Biochemist: One helical glutamate, flanked by histidines, sits amid the site on our target, a DUF309 domain-containing protein from Thermodesulfobacteriota. The binder is a nanobody, numbered sequentially rather than by an antibody scheme.

Target: MMSDDRSPIPGAERSDPTAPLRFEPFQDRPSRDIRNTLSEALAQAITSGGAEPFEQAAARLRLEHPADIYRDYIADRLARYRRALAAISLGITDPLRQGMVLWNERLFFEVHEVLEHAWLQADGRRKLLLQALIRAAGVYIKLEFGYDRQAAKMAGRAREVLATSGDLLRDYFDPADLLAALATLDPVPPQLGPGPDIRHD

Starting nanobody: QWQLVESGGGLVQAGGSLRLSCTASGFLSDDTSAGWYRQTAGNEREWVAFINTYGLIHYADSVKGRFTISRDNAKNTVYLQMNSLKPEDTAVYYCAAYNEITERESWGQGTPVTVSS

Structure prediction before any mutation:
Amino acid sequence: MMSDDRSPIPGAERSDPTAPLRFEPFQDRPSRDIRNTLSEALAQAITSGGAEPFEQAAARLRLEHPADIYRDYIADRLARYRRALAAISLGITDPLRQGMVLWNERLFFEVHEVLEHAWLQADGRRKLLLQALIRAAGVYIKLEFGYDRQAAKMAGRAREVLATSGDLLRDYFDPADLLAALATLDPVPPQLGPGPDIRHD
Amino acid sequence: QWQLVESGGGLVQAGGSLRLSCTASGFLSDDTSAGWYRQTAGNEREWVAFINTYGLIHYADSVKGRFTISRDNAKNTVYLQMNSLKPEDTAVYYCAAYNEITERESWGQGTPVTVSS
């Protein structure tokens, strides 16, 4: 008989002995559920202007998923969510700029979620700008968990869109460093922010 | 290349329900997002519901709380459960699927829905 204690007892706060060795949302259902629930709660918090949606979601998830790998992910995301919401609450209402705040906290899944909702409602140039950053975030979502072959395929298209949209993006950030990072699949992406005005001639 | 076929449209009384299905001829992988759109005569096609490759769902404000998108990858099918239907929901409903990695995109030919008062 295995000594692995897989307790199904409702309401128990013990670590789940069947939890995977690492947080992995593509192969582990609790990891996927936690990621998705927290990201949806952050989107609600950005809309409402208050942290309660993700604070309440996190509290519930900790009770449902007691293993340390899940608790560590939740704690890490809460810290980043609080910083991002504080920055956004200073008056950032443009979804693209909200996405840049999330990107700079390396919240690539959350970038994808927030910008996708805006992208579905957008048209014209704005839809193209949103799509460019969504595709770039998708590359880093895959890279974060070691899906390098899929990330490489996605990076080629992301680079094409960024290169052809560069003039449109300059009101938001200079795409040069991101283009370079995508070309090499650099796992540490650049920060996004107003690029220097280097057009001296 | 996929072909998408919608079914389940028809005539229904206001307050009623319909379930639309969209079945793909090819494999709908975990890298595929899907959505439902609708169009009335003389107007642009409008987004209704969307389920992305990660299982996250978005709804247009006009249908939120009444419509539910879901999918069953084993059956290569995307569903739209439409409850509490209103005459304003009368349209031709289209399914679309998009693979985020290959960027292959397909649209169905549409299924008419008529909601009578």
């Amino acid at each position: 008989m295995m000594s692995d204690d897989r307790s199904p007892i409702p309401g128990a706060e013990r670590s789940d002995p069947t939890a995977p060795l690492r947080f992995e949302p593509f192969q582990d259902r609790p990891s996927r559920d936690i990621r998705n629930t927290l990201s949806e709660a952050l989107a609600q918090a950005i809309t409402s202007g208050g942290a309660e949606p993700f604070e309440q979601a996190a509290a519930r998830l900790r009770l449902e998923h007691p293993a340390d790998i899940y608790r560590d992910y939740i704690a890490d995301r809460l810290a980043r969510y609080r910083r991002a919401l504080a920055a956004i609450s200073l008056g950032i209402t443009d979804p693209l700029r909200q996405g840049m705040v999330l990107w700079n906290e390396r919240l690539f899944f959350e970038v994808h979620e927030v910008l996708e909702h805006a992208w579905l409602q957008a048209d014209g140039r704005r839809k193209l700008l949103l799509q460019a950053l969504i595709r770039a975030a998708g590359v880093y979502i895959k890279l974060e968990f070691g899906y390098d072959r899929q990330a490489a395929k996605m990076a080629g298209r992301a680079r094409e869109v960024l290169a052809t949209s560069g003039d449109l993006l300059r009101d938001y950030f200079d795409p040069a460093d991101l283009l370079a990072a995508l070309a090499t699949l650099d796992p540490v992406p650049p920060q996004l922010g107003p690029g220097p005005d280097i057009r001296h001639d | 290349q996929w072909q998408l076929v919608e079914s389940g449209g028809g005539l229904v009384q206001a307050g009623g329900s319909l379930r639309l299905s969209c079945t793909a001829s090819g494999f709908l992988s975990d890298d595929t997002s899907a959505g439902w759109y609708r169009q009335t005569a003389g107007n642009e096609r409008e987004w209704v519901a969307f389920i992305n490759t990660y299982g996250l769902i978005h709804y247009a404000d006009s249908v939120k709380g009444r419509f539910t998108i879901s999918r069953d990858n084993a059956k290569n099918t995307v569903y739209l459960q439409m409850n509490s239907l209103k005459p304003e929901d009368t349209a031709v409903y289209y399914c679309a699927a998009y693979n985020e990695i290959t960027e292959r995109e397909s649209w169905g030919q549409g299924t008419p829905v008529t909601v009578s008062s």

Structural biologist: Every structure and binding verdict here comes from computation, not experiment. Each round is compared with the parent sequence, the best design so far.

Biochemist: Binder Tyr54, in CDR2, lies against target Phe26, Arg35, Phe109, His112 and Ile141, with a backbone hydrogen bond to Asn36. Rate Tyr54→Gly as positive, negative or null for affinity.

Structural biologist: Strongly negative, by prediction. No reliable binding arrangement emerges, probably because glycine leaves that largely hydrophobic pocket empty.

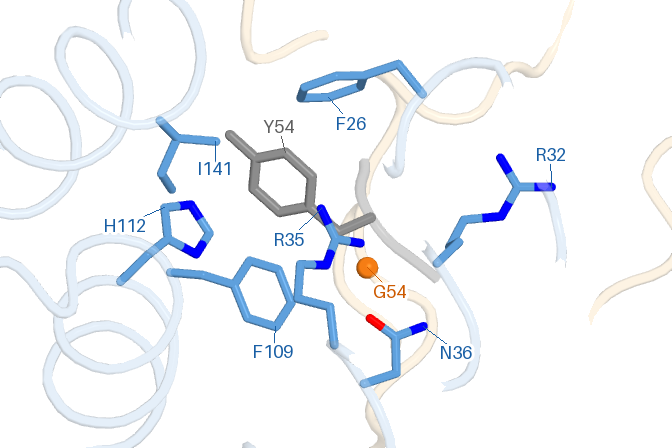
Tyr54→Gly, with the old side chain gray, the new residue orange and target residues blue, including Phe26, Phe109, His112 and Ile141. These views use one predicted model apiece and draw its polar contacts as dashes; the description keeps to bonds found in a majority of the models.

Biochemist: In CDR3, Glu103 packs against target Arg135 and Arg157, forming salt bridges with both. Which binds more tightly, Glu103→Gln or the parent sequence?

Structural biologist: The variant is predicted to, and it becomes the parent sequence. Glutamine still meets both arginines and hydrogen-bonds to Arg135. The contacts don't explain why giving up salt bridges helps.

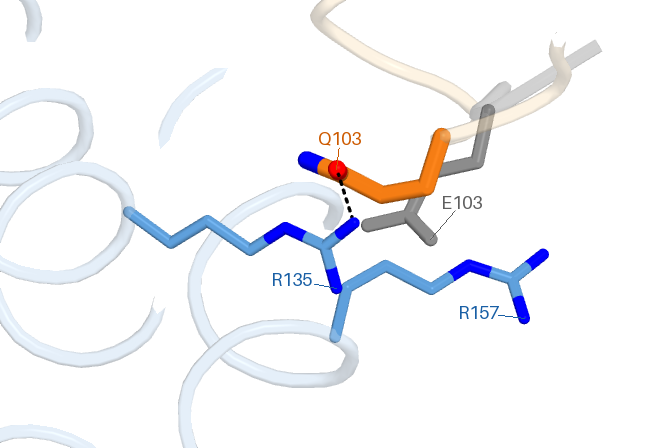
Glu103→Gln beside target Arg135 and Arg157.

Biochemist: His58, in CDR2, hydrogen-bonds to target Glu113, Glu116 and His117, and rests on His117 and Leu120. Does His58→Trp do anything to binding?

Structural biologist: Yes, it weakens predicted binding. Tryptophan touches the same residues without the hydrogen bonds. Bulk seems a poor substitute, even with binder Glu100 now reaching target Met154.

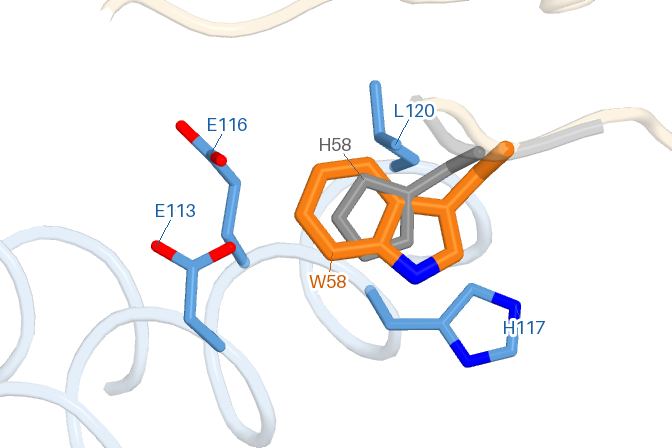
His58→Trp with target Glu113, Glu116, His117 and Leu120.

Biochemist: Phe50, also in CDR2, covers target Glu116 and Leu120. Phe50→Met would impair recognition. True?

Structural biologist: True, modelled recognition suffers. Methionine keeps both partners, and binder Glu100 again gains target Met154. A flat, rigid ring may suit this helix face better than a flexible chain.

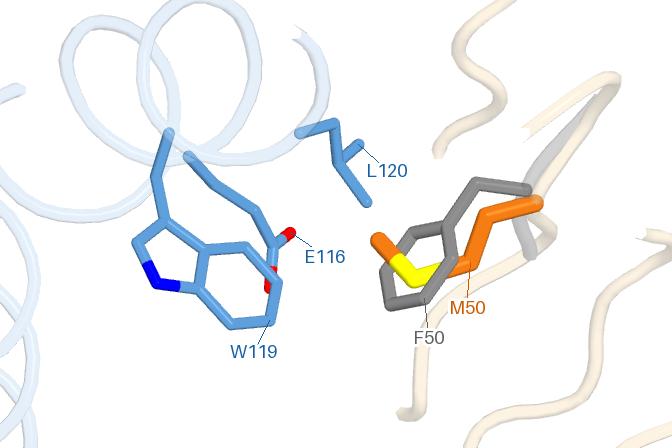
Phe50→Met near target Glu116, Trp119 and Leu120.

Biochemist: CDR2's Leu56 contacts target Asn36, Glu40, Phe109 and Glu113. How do you rate Leu56→Arg?

Structural biologist: Positive for computed affinity, so it carries forward. Arginine trades that packing for a salt bridge to Glu113, and its charge plausibly suits this acidic patch. Binder Asn52 gains packing against target Glu116, while binder Tyr54 loses target Phe26.

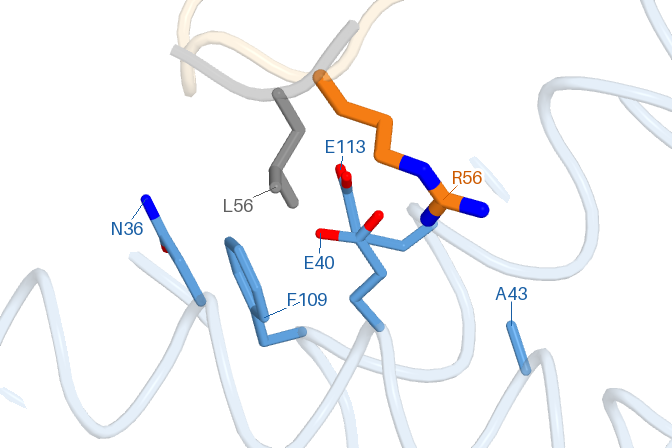
Leu56→Arg among target Asn36, Glu40, Phe109 and Glu113.

Biochemist: Asn52, in CDR2, hydrogen-bonds to target Glu113 and Glu116 and leans on the latter. Which binds more tightly, Asn52→Gly or the parent sequence?

Structural biologist: The parent sequence, by a wide predicted margin. The variant cannot be placed with confidence. Losing the amide's hydrogen bonds or loosening the loop could be responsible in this background.

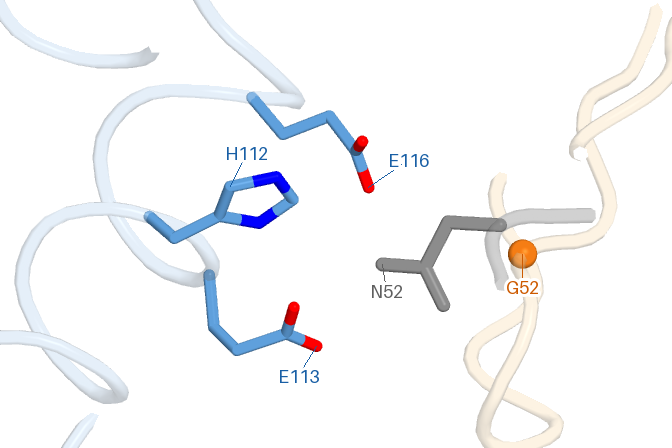
Asn52→Gly, laid onto the earlier design's pose, with target His112, Glu113 and Glu116.

Biochemist: Binder His58 now hydrogen-bonds to target Glu116 and His117, packing against both and Leu120. Does His58→Phe change binding at all?

Structural biologist: Yes, binding is expected to weaken. Phenylalanine preserves the packing but cannot make those hydrogen bonds. As with tryptophan, this suggests that histidine's ring nitrogens matter.

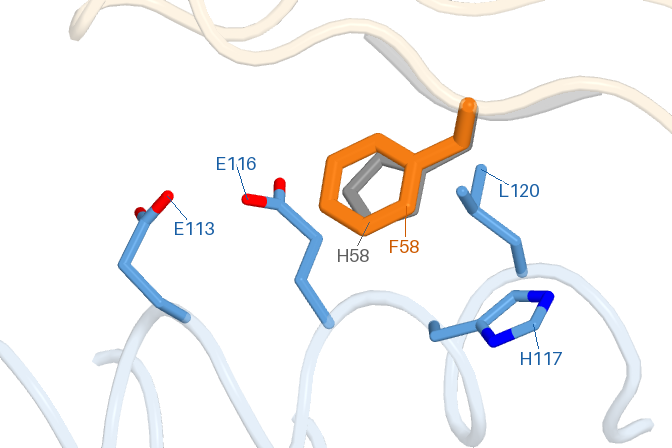
His58→Phe beside target Glu113, Glu116, His117 and Leu120.

Biochemist: Binder Phe50 touches target Glu116, Trp119 and Leu120; binder Tyr54 meets target Asn36, Phe109, His112 and Ile141; and CDR3's Tyr98 hydrogen-bonds to target Arg135. Together, Phe50→Ser, Tyr54→Asp and Tyr98→Ala would impair recognition. True?

Structural biologist: True, and severely, in the prediction. The nanobody sits differently, with Ser50, Asp54 and Ala98 only grazing target Pro8, Lys153 and Ile9, respectively. Stripping away these rings probably undermines the interface, but the blame cannot be apportioned.

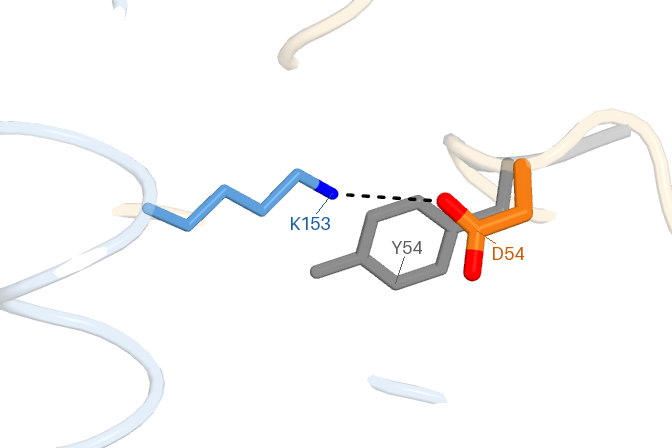
Tyr54→Asp near target Lys153, with the old binder laid onto the new pose.

Biochemist: Tyr59, in CDR2, just brushes target His117. Is Tyr59→Trp positive, negative or null?

Structural biologist: Null for predicted affinity, so the parent sequence stands. Tryptophan stays equally peripheral, which probably explains it, although binder Arg56 picks up contact with target Glu40.

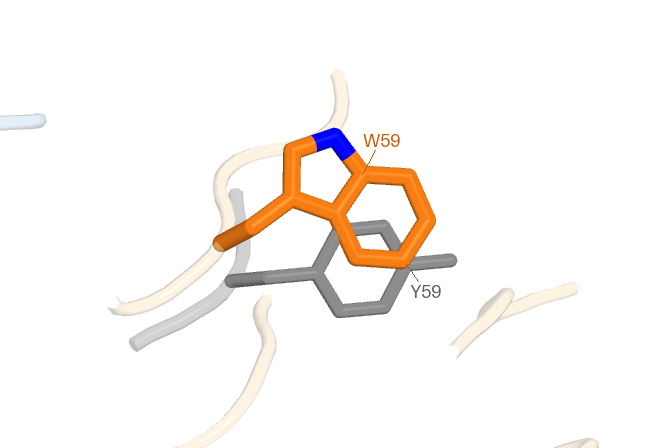
Tyr59→Trp, with no target residue close enough to draw.

Biochemist: Binder Arg56 has its salt bridge to target Glu113. Compare Arg56→Lys with the parent sequence: which holds tighter?

Structural biologist: The parent sequence is modelled as far tighter. Lysine bridges to target Glu40 instead and merely rests against Glu113, while binder Tyr54 regains target Phe26. Charge alone seems insufficient; arginine's reach and broad guanidinium group may matter.

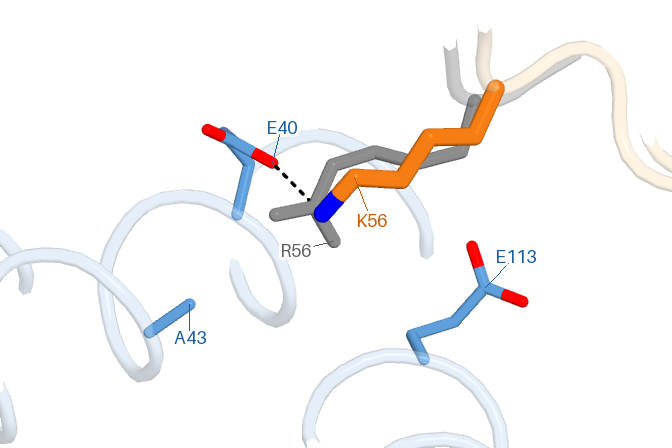
Arg56→Lys with target Glu40, Ala43 and Glu113.

Biochemist: Binder Tyr54 engages target Asn36, Phe109, His112 and Ile141. Binder Tyr59 skims target His117, and CDR3's Glu100 skims target His112 and Met154. Does combining Tyr54→Arg, Tyr59→His and Glu100→His do anything?

Structural biologist: Yes, it greatly weakens computed binding. Arg54 contacts target Asn36 and Phe109 and forms a salt bridge with Glu113, while both new histidines remain marginal. Binder Gln103 gains target Met154 and a hydrogen bond to the Ala158 backbone; binder Ile101 loses Met154. Losing the ring at 54 is a plausible cause, though this round doesn't isolate it.

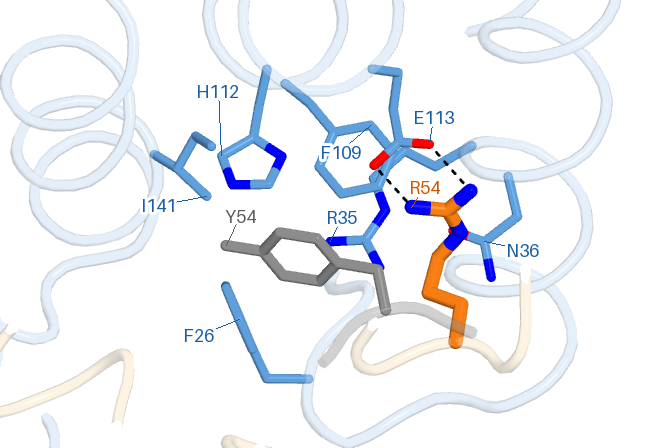
Tyr54→Arg among target Asn36, Phe109, His112, Glu113 and Ile141.

Biochemist: Binder Gln103 hydrogen-bonds to target Arg135 and lies along it and Arg157. Gln103→Asn would impair recognition. True?

Structural biologist: Not true; predicted recognition stays steady, and glutamine is retained. Asparagine hydrogen-bonds to target Gln131 and Arg135 and still touches Arg157, while binder Glu100 gains a hydrogen bond to target His112. Either amide apparently serves.

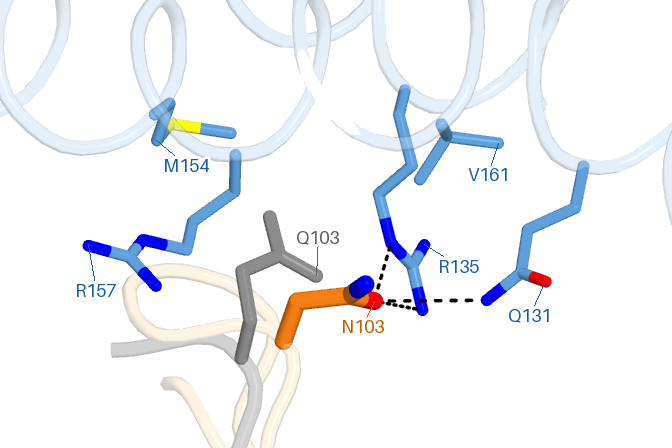
Gln103→Asn near target Gln131, Arg135 and Arg157.

Biochemist: Leu28 in CDR1 and Arg104 in CDR3 make no lasting target contact, while binder Asn52 hydrogen-bonds to target Glu113 and Glu116. Rate Leu28→Ile, Asn52→Gly and Arg104→Leu together.

Structural biologist: Positive, by prediction, and all three enter the parent sequence. Gly52 hardly reaches Glu116, and the other two still lack stable contacts. Binder Tyr54 gains target Glu113, and binder Glu100 hydrogen-bonds to target His112. Binder Arg56 loses its salt bridge, and Gln103 its packing against target Arg135.

Asn52→Gly alone fares very badly in the same background, so one or both companion mutations presumably compensate. The contacts don't show how.

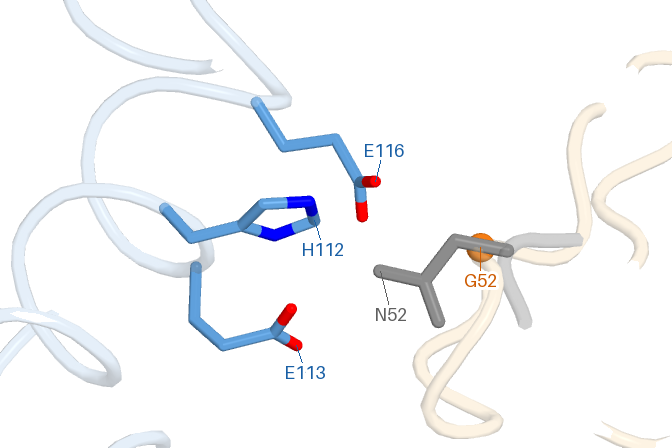
Asn52→Gly beside target His112, Glu113 and Glu116.

Biochemist: Binder Tyr54 now nestles among target Phe26, Phe109, His112, Glu113 and Ile141, keeping its backbone hydrogen bond to Asn36. Which binds more tightly, Tyr54→Val or the parent sequence?

Structural biologist: The parent sequence, by far, in the predictions. The variant finds no convincing placement. Valine is hydrophobic, but probably too short to span this pocket.

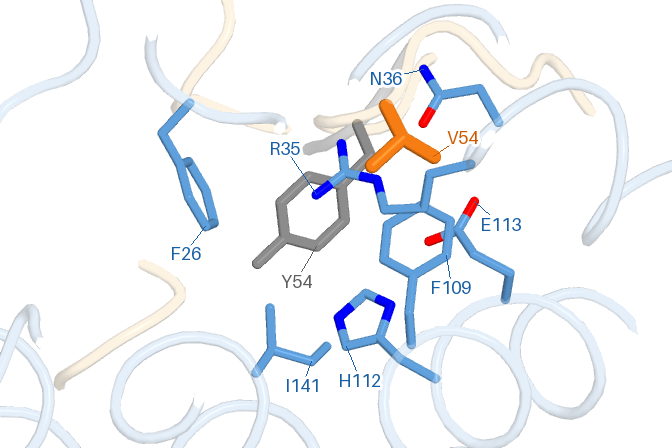
Tyr54→Val, laid onto the earlier design's pose, with target Phe26, Phe109, His112 and Ile141.

Biochemist: Binder Gly52 makes only glancing contact with target Glu116. Does Gly52→Glu affect binding?

Structural biologist: Yes, predicted binding falls sharply, and no dependable complex emerges. Glutamate would likely crowd a negative charge against target Glu113 and Glu116.

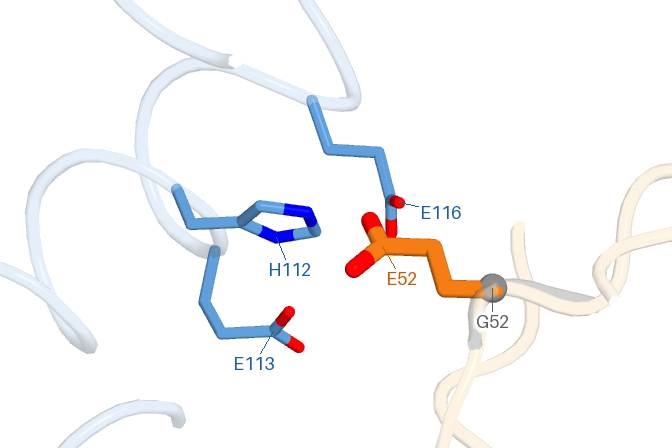
Gly52→Glu, laid onto the earlier design's pose, with target His112, Glu113 and Glu116.

Biochemist: Which design ranks best overall?

Structural biologist: The one carrying Leu28→Ile, Asn52→Gly, Leu56→Arg, Glu103→Gln and Arg104→Leu. Its predicted binding is far better than the starting design's, and its interface is modelled with confidence.

Its sequence: QWQLVESGGGLVQAGGSLRLSCTASGFISDDTSAGWYRQTAGNEREWVAFIGTYGRIHYADSVKGRFTISRDNAKNTVYLQMNSLKPEDTAVYYCAAYNEITQLESWGQGTPVTVSS

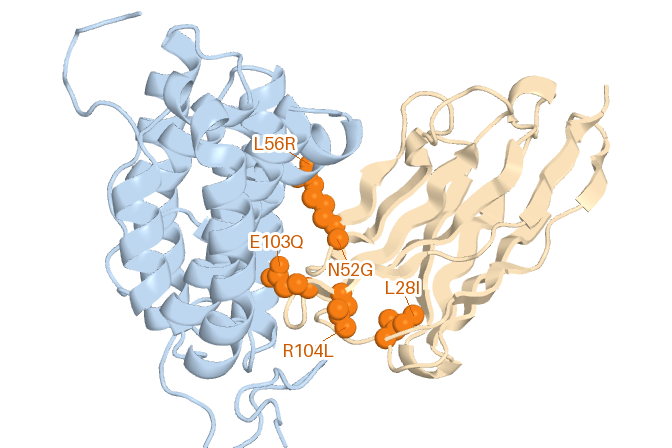
The whole final complex, with the target pale blue, the binder pale orange and side chains that differ from the start as orange spheres.

Biochemist: So what does this target want from a binder?

Structural biologist: In CDR2, the predictions favor tyrosine at 54 for the target's pocket around Phe109 and Ile141, phenylalanine at 50 against Trp119 and Leu120, and histidine at 58 to hydrogen-bond with Glu116 and His117. They favor arginine at 56, which ends up hydrogen-bonded to target Glu113's backbone, and a neutral amide at CDR3's 103 beside target Arg135 and Arg157.

Other modelled contacts are never tested alone: binder Asp31 pairs with target Lys142, framework Trp47 covers target His117, Leu120 and Gln121, binder Tyr98 hydrogen-bonds to target Arg135, and binder Ile101 meets target Gln150 and Met154.

The predictions argue against removing the binder's ring at 54, and against methionine at 50, larger aromatics at 58, lysine at 56 or glutamate at 52. Glycine at 52 is favored only in the variant that also carries Ile28 and Leu104, so those mutations are best kept together.